Engineer: The target is the bacterial small ribosomal subunit protein uS10: MSSKDIRIRLKSFDHALLDRTTFEIVRLAKSAGAKIKGAISLPRRIQRFTFNKSPHVNKKSREQFEIRTHKRLVIITNPTPQTIEVLTKITLAPGVDVQIN
The starting binder is a nanobody of 118 residues: EVQLVESGGGLVQPGGSLTLSCAASGFTSPILLMAWYRQAPGKKRELVAGITRGGAAAYMDSVKGRFTISRDNAKNSVYLQMNSLRAEDTAVYYCAALPDPPDRYWYWGQGTLVTVSS

This is the structural model for those sequences.
């Protein structure tokens, strides 16, 4: 039975922080002897919100906000025990949501 | 309260098999990583095998092909199927779990003794 690859999904509102975190993960995994199928940019998520500042006073007081969620995928092939141990460091990245599958 | 309870250790002859089980309870968030470590007398504790929530596993070289780690996410349980056991596999085996953030350290079980002897 072939082993599954480790899939690390990263998302953040801050694309620069996301890229730095992604590079660090790739660097750590390589140092542990794992093979990497690069950092893959996934489609970003954009949510738009409409909010009235004052429902009774001025209809032109409506505002729209966008929240942009940037996403990256790192795939680790042939993980080693050292790879498993370095994965704990990924959960320390403030402002980045990390899922490891 | 977080608890990890191992079972399945014992005495077995070389070439034999054992299945270790570990049930985790008390975690308030999903468990990110589960693993088996072992420590033989006079030696450092070493990672035997680890497994992610999605089922990706890694093994130390000396156990590849002989040991299989698996987990049941619904039960928060991890298992180690040990086949073709050798004398050097004799150790106390520890279950370990790493939860999702913000909790950032391994939780450890009490250990279960595996003795491989004629």
């Amino acid at each position: 039975m072939s082993s599954k690859d480790i899939r690390i999904r990263l998302k953040s509102f801050d694309h620069a922080l996301l890229d730095r975190t992604t590079f660090e993960i790739v660097r750590l995994a390589k140092s542990a002897g794992a093979k990497i199928k690069g950092a893959i940019s996934l489609p970003r998520r954009i949510q738009r919100f409409t909010f009235n500042k004052s429902p009774h006073v001025n209809k032109k007081s409506r505002e729209q906000f966008e929240i942009r969620t940037h996403k990256r995928l790192v795939i680790i092939t042939n993980p080693t025990p050292q790879t498993i141990e370095v994965l704990t460091k990924i959960t320390l990245a403030p402002g980045v949501d990390v899922q490891i599958n | 309260e977080v608890q990890l309870v191992e079972s399945g250790g014992g005495l077995v002859q070389p070439g034999g098999s054992l299945t270790l089980s570990c049930a985790a309870s008390g975690f308030t968030s999903p468990i990110l990583l589960m693993a088996w470590y072992r420590q033989a007398p006079g030696k450092k504790r070493e990672l035997v095998a680890g497994i992610t929530r999605g089922g990706a596993a890694a093994y130390m070289d000396s156990v590849k092909g002989r040991f299989t780690i698996s987990r049941d996410n619904a039960k928060n349980s991890v298992y180690l199927q040990m086949n073709s056991l050798r004398a050097e596999d004799t150790a106390v085996y520890y279950c370990a779990a790493l939860p999702d953030p913000p909790d950032r350290y391994w939780y450890w079980g009490q250990g279960t003794l595996v003795t491989v002897s004629s």
Which part of the target are we looking at?

Analyst: The site includes the target's helical residues P81, I84, E85, L87 and T88, strand residues I6, R7 and D97 through N101, and loop residues such as K4, D5, P79, T80 and L92. Numbering is sequential along each chain, not an antibody scheme. All structures and outcomes here are computed predictions, not measurements.

Engineer: Tell me whether G50H, in CDR2, leaves the nanobody binding better or worse than the start.

Analyst: Worse, by prediction. It puts an imidazole ring where there was no side chain. Neither version can be placed on the target with confidence, so contacts can't explain the loss. The start remains the working design.

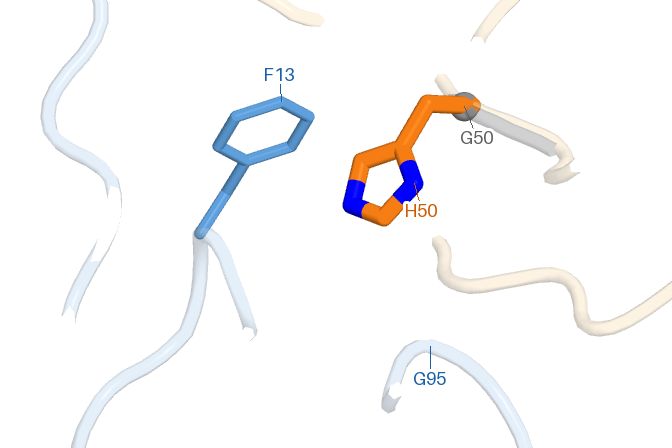
G50H near target F13 and G95, with the old binder laid onto the new pose, the old residue gray, the new one orange and the target's residues blue. Here and below, any dashes link polar atoms that lie close in one sampled model; only those that persist from model to model count as bonds in the text.

Engineer: Is the variant with G55K and A58Y, both in CDR2, a poorer binder than the working design?

Analyst: Yes, it is predicted to be poorer. A positive charge and a large aromatic ring replace two small residues. There is still no reliable binding geometry, and neither mutation can be blamed alone. Both are dropped.

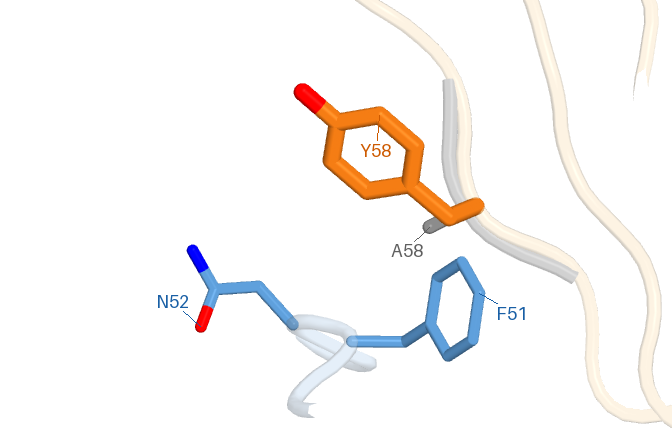
A58Y near target F51 and N52, with the old binder laid onto the new pose.

Engineer: Is the P101G variant, in CDR3, worse at binding?

Analyst: No, it's predicted to be better, and it becomes the working design. The nanobody now takes up a credible position on the target, although its G101 makes no consistent contact. Proline restricts the backbone and glycine frees it, so the gain may come from letting CDR3 adopt a shape that fits.

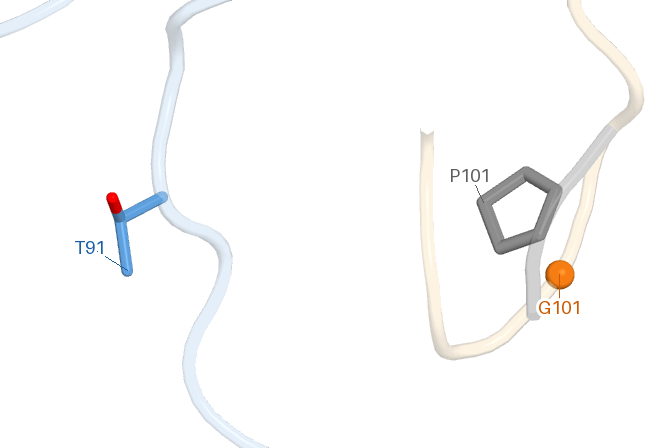
P101G with target T91.

Engineer: Judge the G54E variant, in CDR2: does binding drop?

Analyst: Yes, predicted binding drops, and the mutation is left out. The backbone of binder G54 hydrogen-bonds to target K4, whereas with glutamate the whole placement becomes uncertain. A negative charge may be unwelcome near target D5.

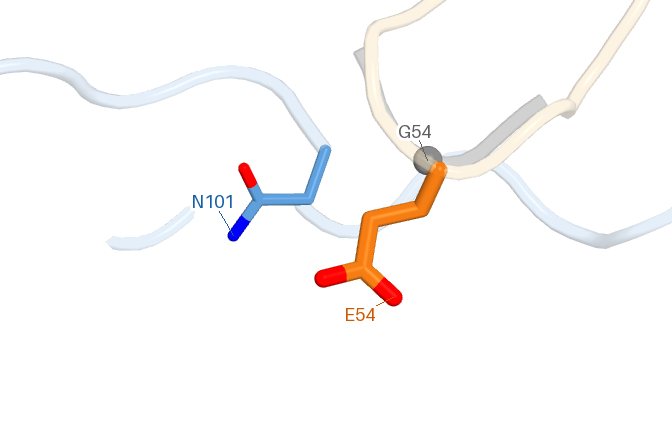
G54E with target N101.

Engineer: Is binding better after R104Q in CDR3, or not?

Analyst: Not. It's predicted to be far worse. Binder R104 lies against target L92 and hydrogen-bonds to the backbone of target V98, while the glutamine variant has no dependable fit. Glutamine is shorter and uncharged, and plausibly can't supply both the packing and the hydrogen bond. The arginine stays.

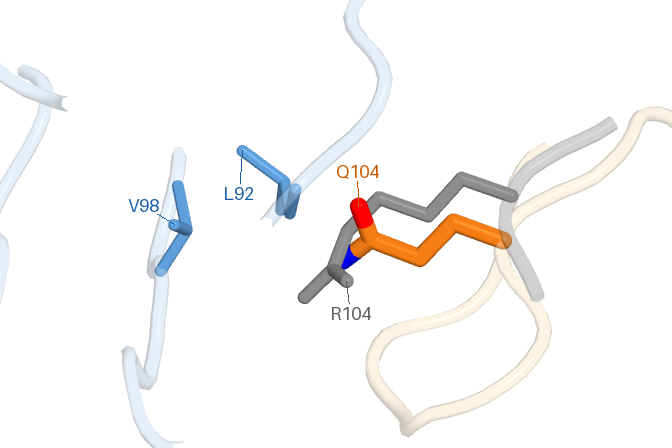
R104Q with target L92 and V98.

Engineer: Assess whether G55N with Y59F, both in CDR2, damages binding.

Analyst: It doesn't; computed binding is stable. Before and after, binder position 55 only grazes target K4, and position 59 only grazes target P81. Adding an amide and removing a hydroxyl seem to matter little at the rim of the interface. The working design is unchanged.

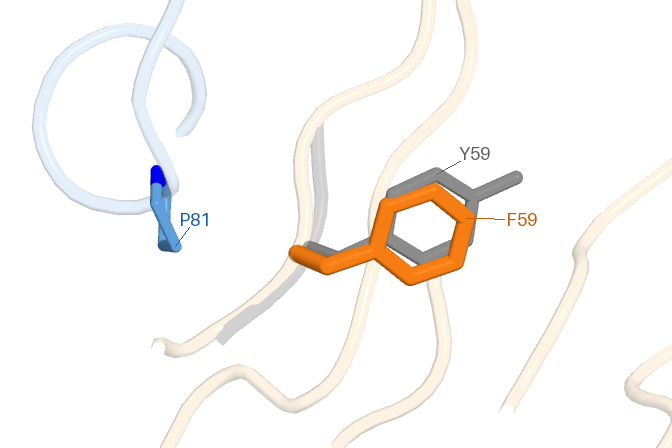
Y59F with target P81.

Engineer: Tell me whether A58L, in CDR2, leaves binding better or worse.

Analyst: Far worse, in the prediction. Binder A58 nestles against target P79, T80 and P81, where a loop runs into the helix. With leucine, no convincing complex emerges. The space that suits a methyl group is probably too tight for leucine, so alanine stays.

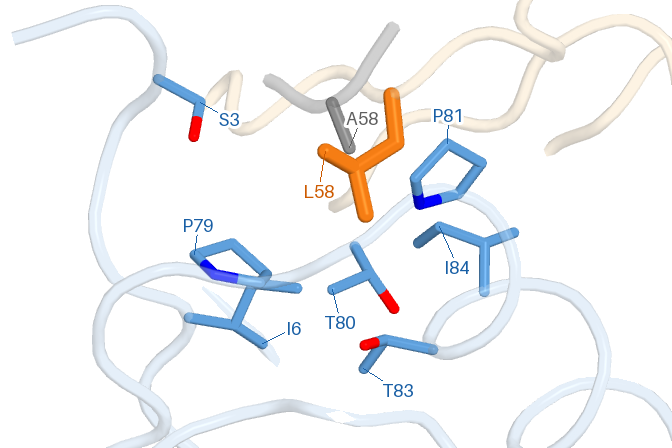
A58L with target residues including I6, P79, T80, P81 and I84.

Engineer: Is the W106L variant, in CDR3, a poorer binder than the working design?

Analyst: No, it is modelled as a better binder, and it is carried forward with P101G. Both tryptophan and leucine rest against target T88, while binder L98 eases away from that threonine. The contacts don't show why this helps, though a smaller nonpolar side chain may sit more comfortably against the helix.

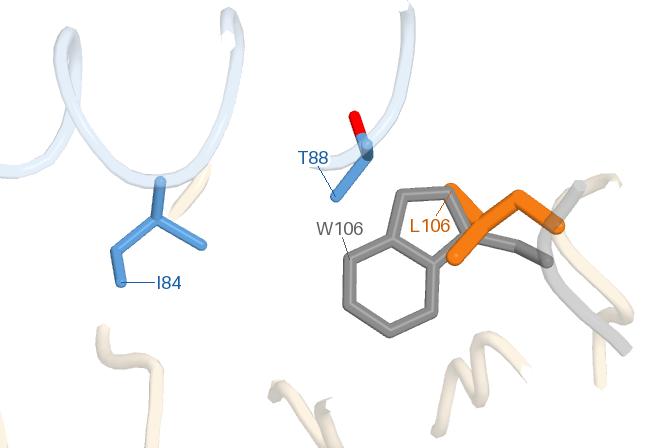
W106L with target I84 and T88.

Engineer: Is the variant with L32I and L33Y, in CDR1, worse at binding?

Analyst: Yes, much worse by prediction, so both leucines stay. Binder L32 contacts target I100 and binder L33 contacts target L87, both hydrophobic pairings, and the variant has no well-defined placement. Isoleucine branches closer to the backbone, and tyrosine adds bulk and a polar tip. Either could spoil the fit.

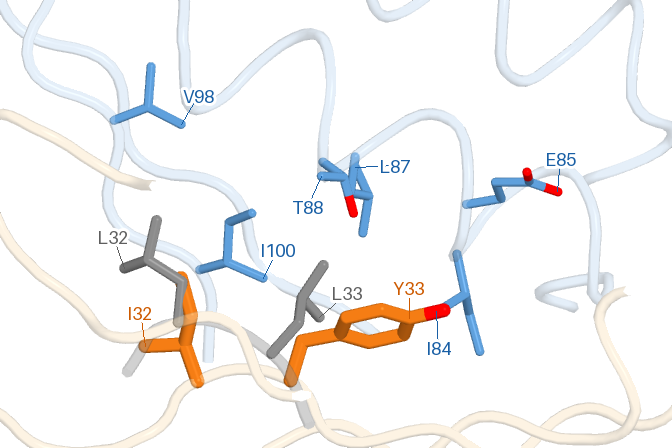
L32I and L33Y with target I84, E85, L87, T88, V98 and I100.

Engineer: Judge the A58K variant: does binding drop?

Analyst: Yes, predicted binding drops steeply. The binder's alanine sits against target P79 and T80, and with lysine the complex is no longer reliably defined. As with leucine, length is a likely problem, and burying a charge could add to the cost. It isn't kept.

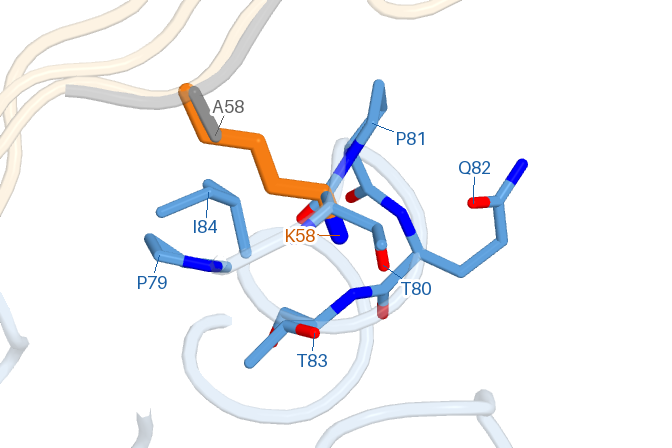
A58K with target P79 through I84, the variant laid onto the earlier design's pose.

Engineer: Is binding better after G55Y with A58G, or not?

Analyst: Not. It's expected to be far worse, and neither is kept. The light touch of binder G55 on target K4 and the packing of A58 against target P79 and T80 give way to an uncertain arrangement. Glycine removes the methyl group at 58, while tyrosine may crowd or distort the loop at 55. Their effects can't be separated.

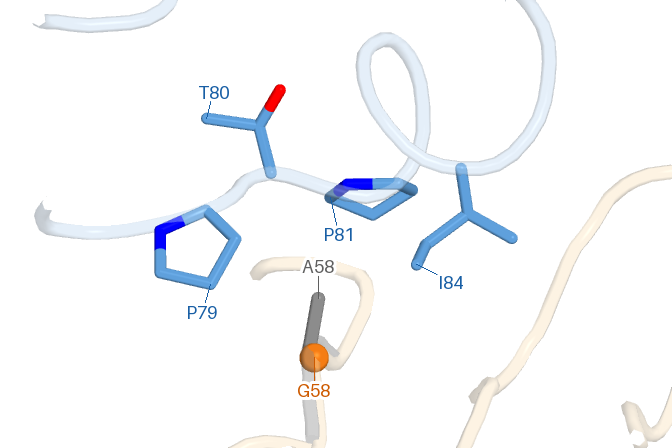
A58G with target P79, T80, P81 and I84, the variant laid onto the earlier design's pose.

Engineer: Assess whether L98T with P99D, in CDR3, damages binding.

Analyst: It does; modelled binding suffers. Binder L98 brushes target L87 and T88, threonine brushes only T88, and binder position 99 has no lasting contact either way. Elsewhere, binder L33 gains contact with target T88, while framework Y37 loses its packing against target E85. Making the loop more polar may shift how the nanobody meets the helix. The pair is dropped.

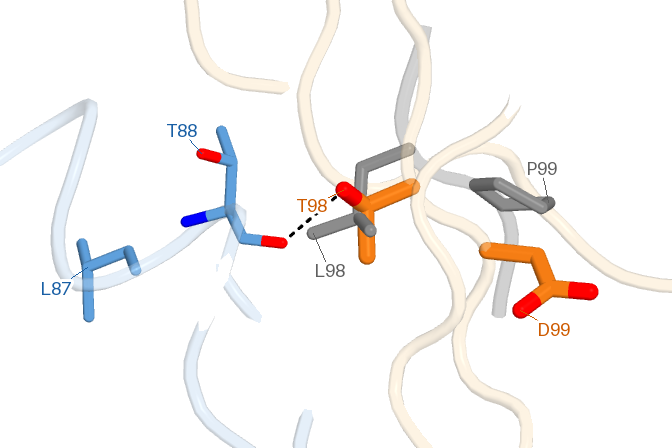
L98T and P99D with target L87 and T88.

Engineer: Tell me whether A58V leaves binding better or worse.

Analyst: Neither; predicted binding looks about equal. Valine keeps target P79 and T80 and also reaches I84. However, binder L33 loses contact with target L87, and binder T52 loses its hydrogen bond to the backbone of target N101. Compact valine apparently fits where longer side chains don't, with gains and losses perhaps cancelling. The working design keeps alanine.

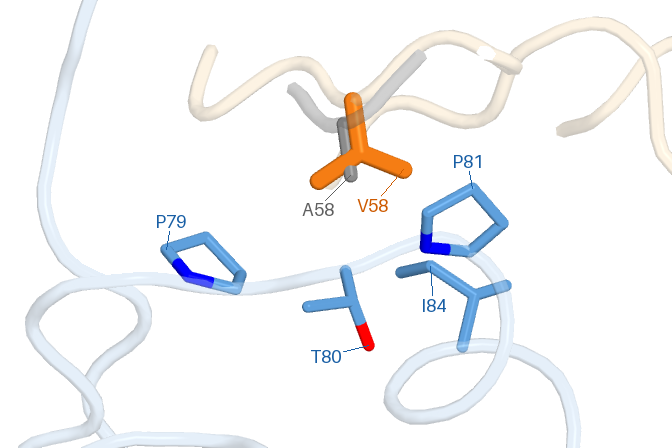
A58V with target P79, T80, P81 and I84.

Engineer: Is the variant with L98T alone a poorer binder?

Analyst: Yes, poorer by prediction, so leucine stays. Binder T98 presses on target T88, which leucine only skims, and binder L33 also gains that contact. Yet binder T52 loses its packing against target I100 and N101, along with its hydrogen bond. Closer contact with the helix may come at the strand's expense. L98T is therefore unfavorable even without P99D.

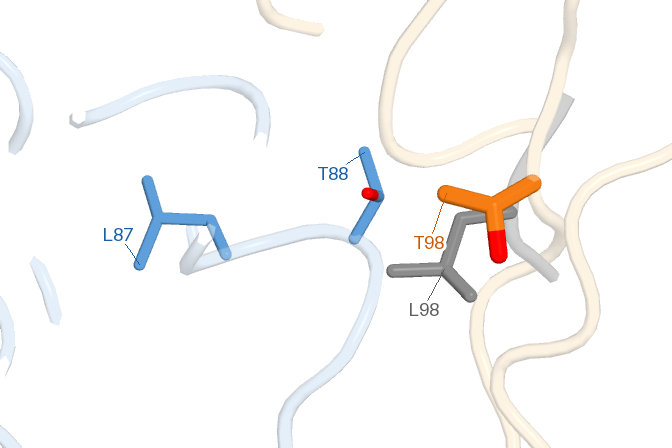
L98T with target L87 and T88.

Engineer: Is the variant with L32G in CDR1 and G54R in CDR2 worse at binding?

Analyst: No, it's predicted to be far better, and both join the working design. Binder R54 keeps the backbone hydrogen bond to target K4, adds a salt bridge to D5 and a hydrogen bond to its backbone, and lies against target R7 and N101. Pairing with D5 plausibly outweighs the like charge of R7, which would also fit glutamate's poor showing here.

Meanwhile, binder G32 gives up most of leucine's contact with target I100, and binder L33 loses target L87. Binder D100 now meets target Q99, hydrogen-bonds to the backbone of target I100 and no longer sits near the like charge of target D97. The backbone of binder G101 gains a hydrogen bond to that aspartate. Removing leucine may give CDR3 room to settle, but neither mutation can take the credit alone.

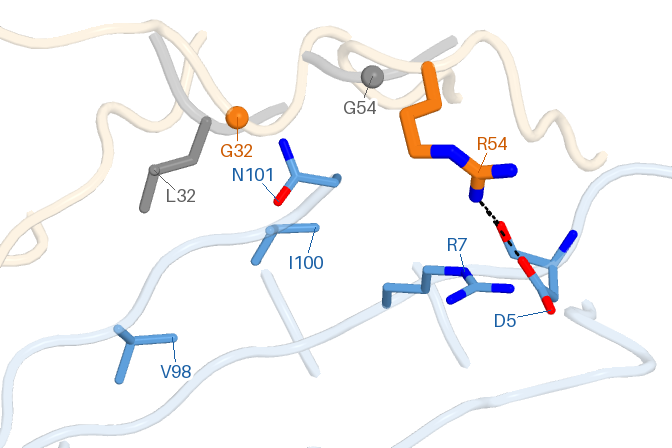
G54R and L32G with target D5, R7, V98, I100 and N101.

Engineer: Judge the T52V variant, in CDR2: does binding drop?

Analyst: No, predicted binding holds steady. Valine has much the same shape as threonine and still contacts target I6, I100 and N101, but lacks the hydroxyl for the hydrogen bond to the N101 backbone. Binder L33 gains target T88, and binder A56 loses target I6. Shape seems to matter more here than that bond. Without a gain, threonine stays.

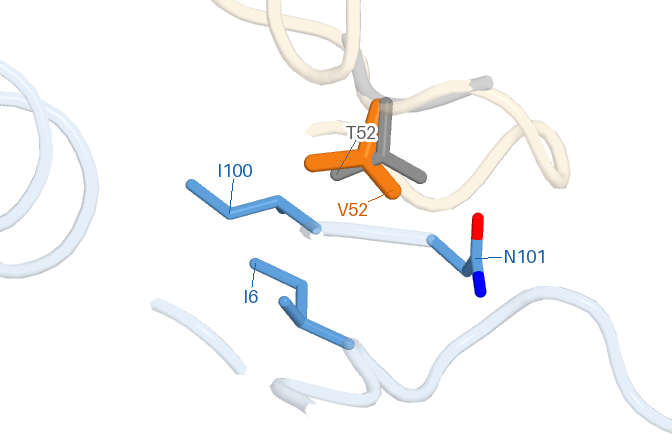
T52V with target I6, I100 and N101.

Engineer: Which design ranks highest overall?

Analyst: The one carrying L32G, G54R, P101G and W106L. It is predicted to bind far better than the start, with moderate confidence in its interface. Its sequence is: EVQLVESGGGLVQPGGSLTLSCAASGFTSPIGLMAWYRQAPGKKRELVAGITRRGAAAYMDSVKGRFTISRDNAKNSVYLQMNSLRAEDTAVYYCAALPDGPDRYLYWGQGTLVTVSS

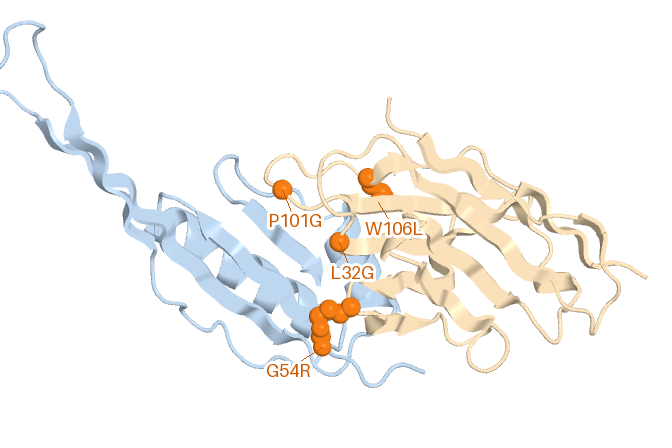
The whole final complex, with the target pale blue, the binder pale orange and the side chains that differ from the start as orange spheres.

Engineer: So what does this target want from a binder?

Analyst: The predictions favor mostly nonpolar cover for the target's helix: binder L33 on I84, L47 on P81, I84 and E85, and leucine rather than tryptophan at 106 on T88. Binder Y37 lies against target E85 and hydrogen-bonds to T88. Binder position 58 suits alanine or valine beside target T80 and P81.

Along the strands, they favor threonine or valine at binder 52, and arginine at 54 facing target D5, the latter seen only together with glycine at 32. In CDR3, they favor D100 bonding to the backbone of target I100, glycine at 101 bonding to target D97 and V98, and arginine at 104 against target L92 and V98.

They argue against long side chains at binder 58, glutamate at 54, threonine at 98, glutamine at 104, histidine at 50, and the pairs L32I with L33Y and G55Y with A58G.